# Mutating a nanobody against Pantoea DNA polymerase V

Target, DNA polymerase V from Pantoea (possibly a single domain): MSQDDEVWIAFREAMKRDNSGQYTISTRDFVAELEQRNSPHTLRAANTWIEMHITTFSDISVEAGECRLFQVPAARD

Starting nanobody binder, numbered sequentially along the chain: EVQLLESGGGEVQPGGSLRLSCAASGFTVRDSDMSWYRQAPGKQREWVSIINADGRIFYAESVKGRFTISRDNAKNTLYLQMSSLRAEDTAVYYCARQTYSITDEGFNHKTYWGQGTLVTVKP

Predicted structure:
């Protein structure tokens, strides 16, 4: 499995689904999953990766700083 | 069917320039997240650059300031302009389209790869 696949898997594993079917992901959870998969990222690097690849997600963070919370529509193709 | 065909590789002297092309079919480059990757002999494939569907552009630190990603929407083609080439840039360069979807079964991603084009920077 390539290093690129590991980052995508970490992103998927860090996502949570609420009762309404909306997906969210926090930067802190994403970094934790990346660490578990031997692909350590800073909070900044993880946020940049999201900006690169996840263009349909909305930043719904309440707090300022690099610990972000993103929400995605239930479906995109 | 999604197809990606790289071209423009070759041999070049250190400090030289090359432009790589990736002709795409089966989808629209303008609306897609498009990337360049490279793989040097005996190494893992590494990310080089991306232009995403929003038009934002990012580069790996190792190529920043030397490589420029662009696209020609009329030709449905992705480009990588490489300059100030070094021996360390020797690799097979791959064009990639990255997609994701979210279904009832969760989040899924897929990467479509081209066949690659060889760039050799001679000492």

All structures and effects here are computed predictions, and none is confirmed by experiment.

## Round 1

Q: What does Y100L, in CDR3 of the starting template, do to binding?

A: It is predicted to impair binding, so the template stays. The tyrosine rests against target W8 and I54 and hydrogen-bonds to the T55 and T56 backbone and the T56 side chain. Leucine keeps only the I54 contact. Binder Q98 also loses its bond to target H53, and binder I102 leaves target F57. Losing both polar contacts and packing probably explains the drop.

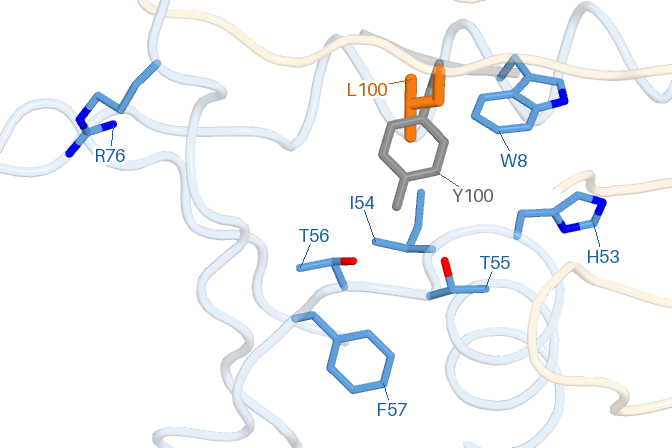
Y100L beside target W8, I54, T55 and T56, with the old side chain gray, the new one orange and target residues blue. Throughout, dashed lines are the polar contacts of just the one model drawn; only those that persist from model to model count as bonds in the text.

## Round 2

Q: Does H109W undermine what the template does well?

A: No, it is predicted to build on it, and it joins the template. In CDR3, histidine touches only target W8. Tryptophan lies against helical target residues W8, I9 and R12 and hydrogen-bonds to D5. The larger ring's coverage seems to outweigh two losses: binder N52's bond to the target M52 backbone and binder I102's contact with target V72.

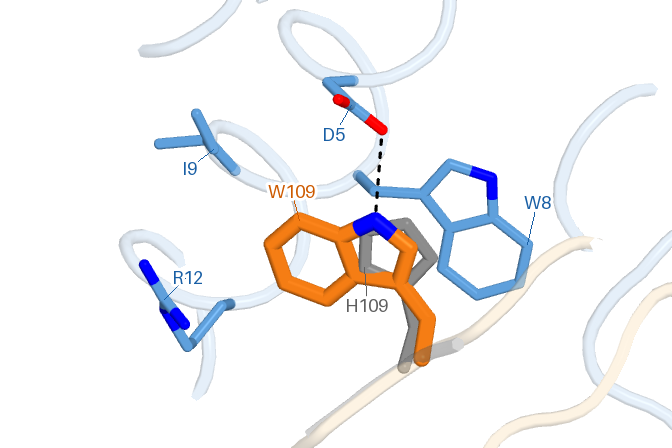
H109W beside target D5, W8, I9 and R12.

## Round 3

Q: Should F58K be considered a gain-of-binding variant?

A: No, it loses predicted binding and is dropped. The CDR2 phenylalanine covers target T48, E51 and M52, whereas lysine reaches only M52. Binder I102 regains target V72, but binder W47 loses target M52 and binder N52 loses its bond to the target E51 backbone. A flat ring appears to suit this helix better than a flexible, charged chain.

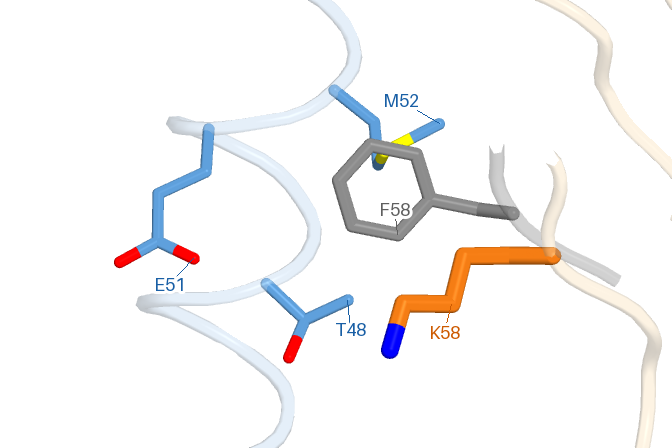
F58K beside target T48, E51 and M52.

## Round 4

Q: What does N52R + Q98S + W109I do to binding?

A: It is predicted to impair binding severely, and the template stands. Beforehand, binder N52 bonds to the target E51 backbone and touches T55, binder Q98 grazes target H53, and binder W109 engages target D5, W8, I9 and R12. The mutant cannot be placed reliably on the target, so no single mutation can be blamed.

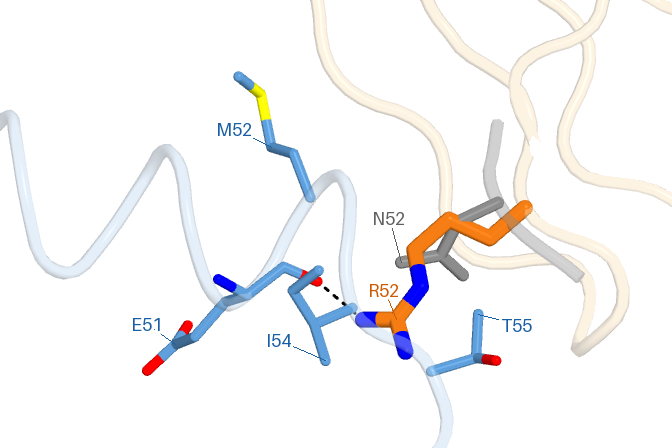
N52R beside target E51, M52, I54 and T55.

## Round 5

Q: Does I50L undermine the template's hold on the target?

A: Yes, the modelled hold weakens, so isoleucine stays. Both side chains at this CDR2 position contact target M52, and leucine adds H53. The contacts do not explain the loss, though isoleucine's branching may fit better.

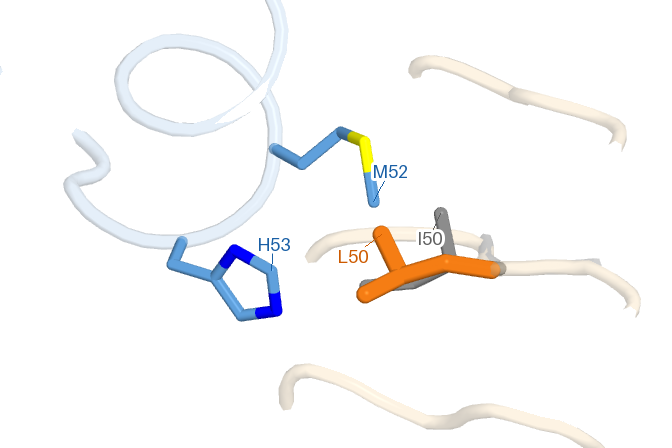
I50L beside target M52 and H53.

## Round 6

Q: Is N52S + R56S + Q98P a gain-of-binding variant?

A: No, predicted binding falls sharply, and it is discarded. In the template, CDR2 residues N52 and R56 hold target E51 by a backbone hydrogen bond and a salt bridge, while binder Q98 skims target H53. Serines may be too short to replace those links, and proline may distort CDR3, but without a trustworthy model of the complex these remain guesses.

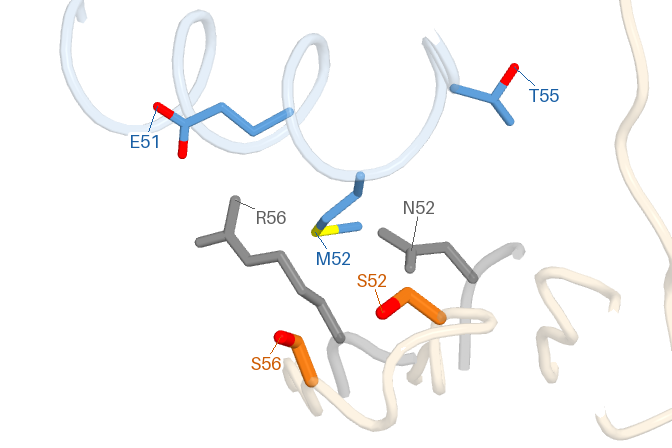
N52S + R56S beside target E51, M52 and T55.

## Round 7

Q: How does D33N affect binding?

A: It is predicted to enhance binding and enters the template. The CDR1 aspartate only brushes target M52, H53 and T55. Asparagine hydrogen-bonds to the H53 backbone, plausibly because its amide can donate a hydrogen bond where a carboxylate cannot. Binder N52 also recovers its bond to the target M52 backbone, and binder I102 returns to target V72.

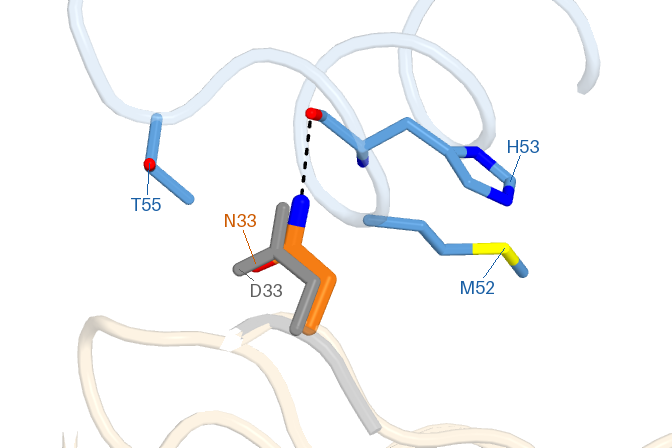
D33N beside target M52, H53 and T55.

## Round 8

Q: Does D54Y + Y100K + N108I undermine the template?

A: Yes, it is predicted to do so heavily and is rejected. In the template, binder D54 touches target T55, binder Y100 engages target W8 and I54 through T56, and binder N108 hardly reaches target R12. No dependable arrangement emerges for the mutant. A lysine charge beside nonpolar target residues could be costly, but its effect is not isolated.

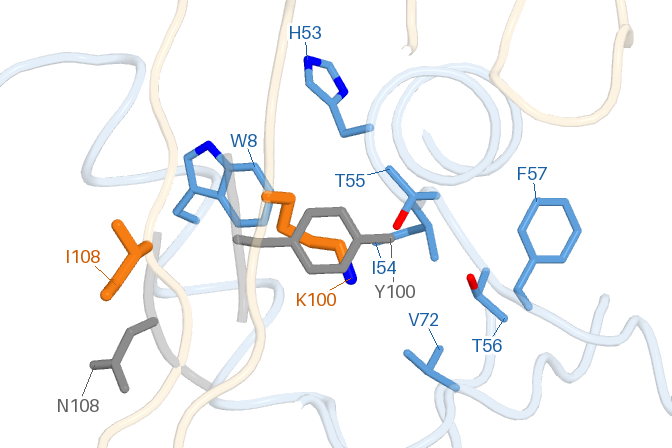
Y100K + N108I with target W8, I54, T55 and T56.

## Round 9

Q: Does S101T count as a gain-of-binding mutation?

A: No, its computed effect is neutral, and the template keeps serine. Neither residue at this CDR3 position makes lasting contact with the target, so the added methyl group presumably has little to engage.

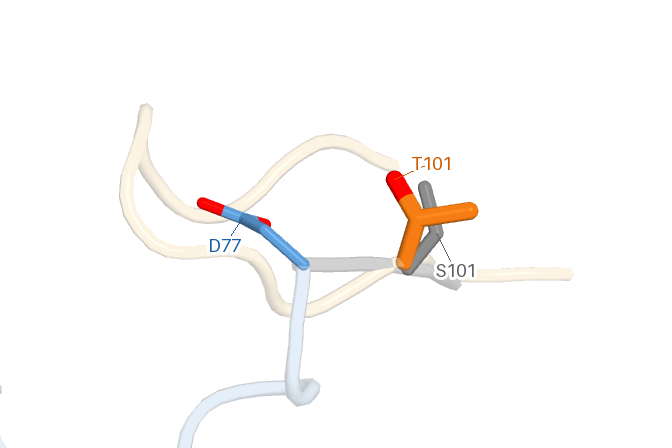
S101T with target D77.

## Round 10

Q: What does D54S + Y100L + F107V do to binding?

A: It leaves predicted binding about the same and is not adopted. Binder S54 still touches target T55. Binder L100 lacks tyrosine's hydrogen bonds but meets target W8, F11 and I54, while binder V107 keeps target F11, R12 and M15 and loses W8. Binder Y37 gains target D4, and the binder T103 backbone bonds to target Y23. Since Y100L alone scores worse in round 1, its companions or the updated template apparently compensate.

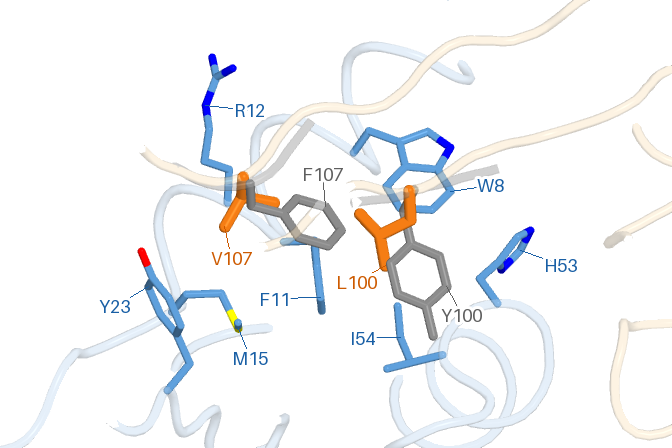
Y100L + F107V beside target W8, F11, R12, M15 and I54.

## Round 11

Q: Does Q98M undermine what the template does well?

A: No, it is expected to keep pace, and glutamine stays. At this CDR3 position, methionine trades a hydrogen bond to target H53 for packing against it, suggesting that either kind of contact serves.

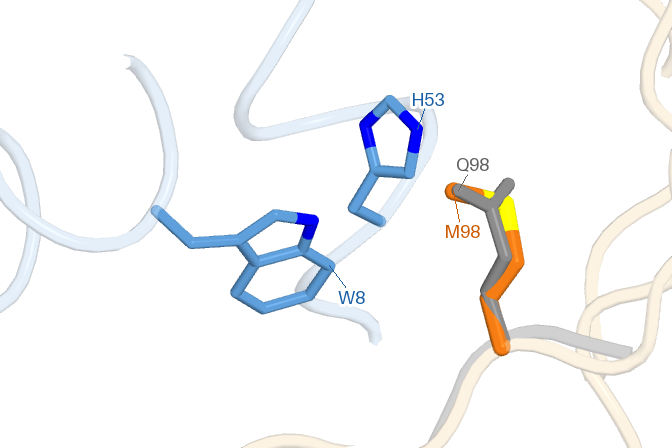
Q98M with target W8 and H53.

## Round 12

Q: Should I102H be considered a gain-of-binding variant?

A: No, predicted binding is level, so the template is unchanged. Like isoleucine, the CDR3 histidine contacts target Y23 and V72. It loses target F57 but forms a backbone-to-backbone hydrogen bond with target A75, and the binder F107 backbone bonds to target R12. The changes seem to cancel.

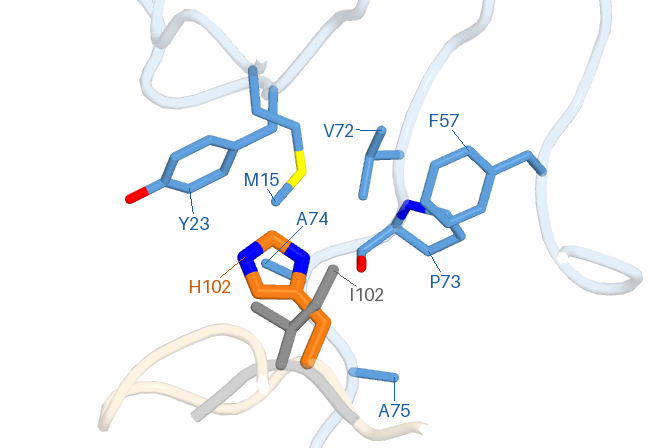
I102H beside target Y23, F57, V72 and A75.

## Round 13

Q: How does S101H affect binding?

A: It leaves modelled binding essentially unchanged and is not kept. Serine has no stable partner, and histidine merely grazes target R76. Binder Y37 picks up target D4 without evident benefit.

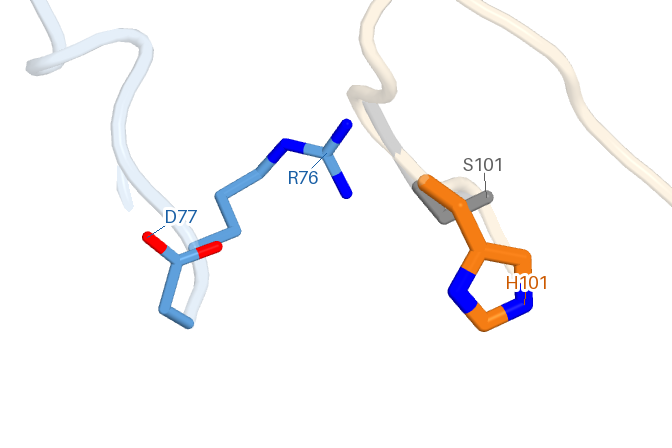
S101H with target R76 and D77.

## Round 14

Q: Does D54N + S101T + F107L undermine the template?

A: No, it is predicted to build on it, and all three mutations carry forward. Binder N54 retains the contact with target T55 and adds a hydrogen bond to its backbone. Binder T101 stays unengaged, and binder L107 keeps phenylalanine's contacts with target W8, F11, R12 and M15. Elsewhere, binder Y37 meets target D4, binder I102 meets target M15, and the binder T103 backbone bonds to target Y23. S101T alone is neutral, so the new amide or the leucine's shape is the likelier cause, though neither is tested alone.

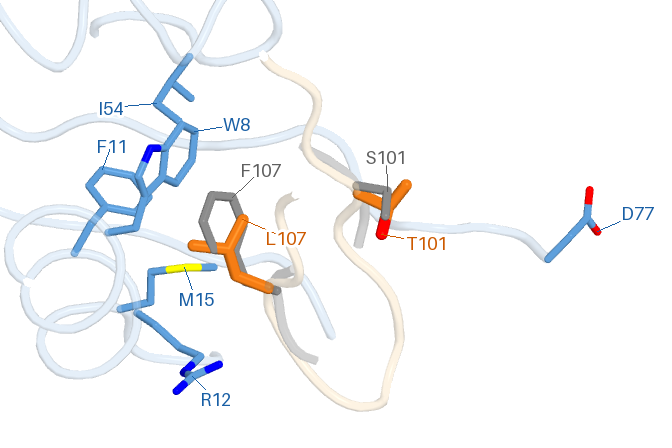
S101T + F107L with target W8, F11, R12, M15 and D77.

## Round 15

Q: Is I50L + R56S + Y100V a gain-of-binding variant?

A: No, it loses predicted binding and is set aside. Binder L50 still touches target M52, but binder S56 forfeits the salt bridge to target E51. Binder V100 keeps only target W8, losing I54 and the bonds to T55 and T56. Binder Y37 and I102 also lose target D4 and M15, respectively. Any of the three may contribute, and I50L is already unfavorable alone.

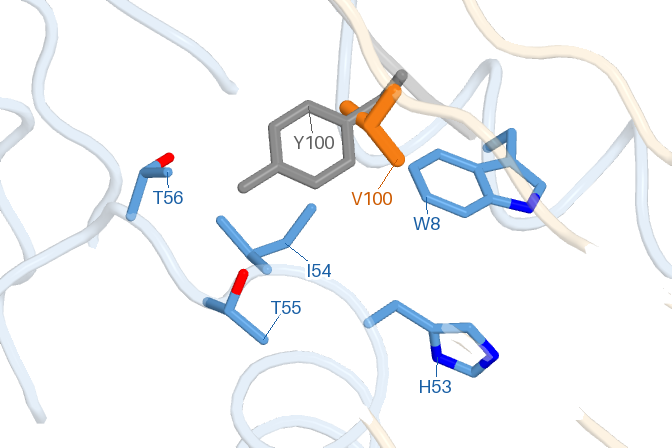
Y100V with target W8, I54, T55 and T56.

## Round 16

Q: What does I102V do to binding?

A: It leaves computed binding about the same, and the template keeps isoleucine. The shorter valine retains target Y23 and gives up M15, F57 and V72. A new contact with target A74 and a backbone-to-backbone bond with A75 probably make up the difference.

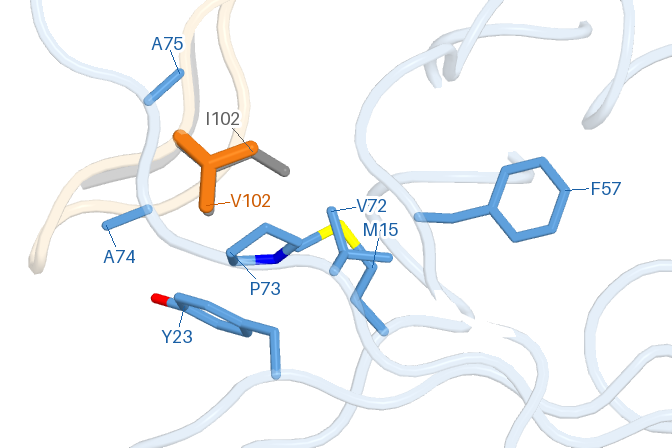
I102V with target M15, Y23, F57, V72, A74 and A75.

## Round 17

Q: Does D104G undermine the template's hold on the target?

A: No, it is predicted to keep pace, and aspartate stays. Glycine removes this CDR3 residue's packing and salt bridge with target R17, but its backbone still hydrogen-bonds to that arginine. The charge pair apparently adds little.

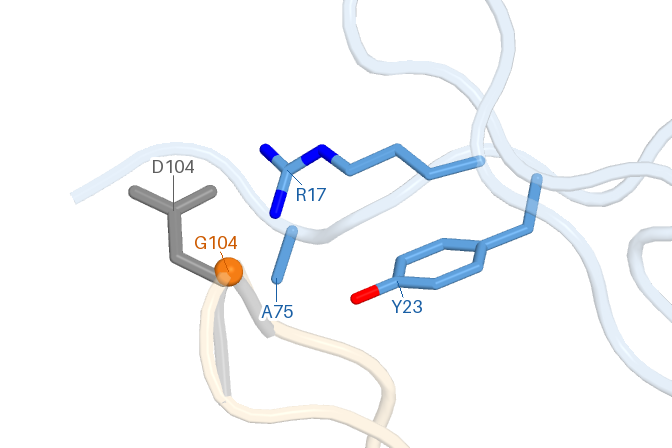
D104G with target R17, Y23 and A75.

## What this target wants

The best design carries D33N + D54N + S101T + F107L + H109W and is predicted to bind far better than the start.

Its sequence: EVQLLESGGGEVQPGGSLRLSCAASGFTVRDSNMSWYRQAPGKQREWVSIINANGRIFYAESVKGRFTISRDNAKNTLYLQMSSLRAEDTAVYYCARQTYTITDEGLNWKTYWGQGTLVTVKP

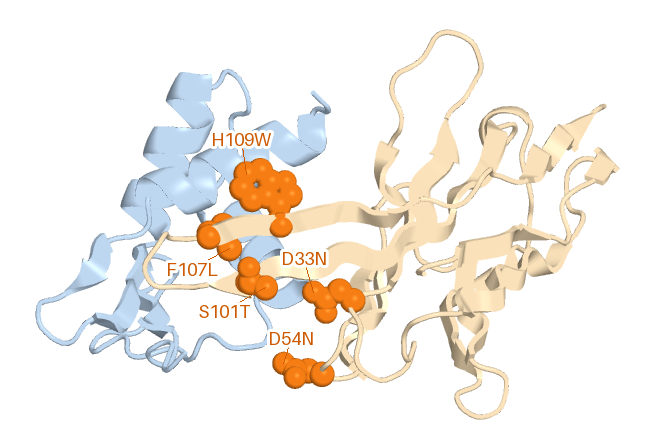
The final complex, with the target pale blue, the binder pale orange and side chains that differ from the start as orange spheres.

Along the target's D5 to M15 stretch, the predictions favor broad nonpolar coverage from CDR3: tryptophan at binder position 109 and a hydrophobic residue such as leucine at 107. Around target T48 to M52, they favor binder I50 and an aromatic F58, with framework W47 alongside.

The target backbone from E51 to T56 appears to suit neutral hydrogen-bonding side chains, supplied by binder N33, N52, N54 and Y100. Single mutations support N33 and Y100. The case for N52, N54 and binder R56's salt bridge to target E51 rests on contacts and combined mutations.

Binder positions 98, 101, 102 and 104 tolerate the single mutations tried, without gain. The predictions disfavor leucine at 50, lysine at 58, removing Y100 without compensating contacts, and replacing N52 and Q98 together with R56 or W109.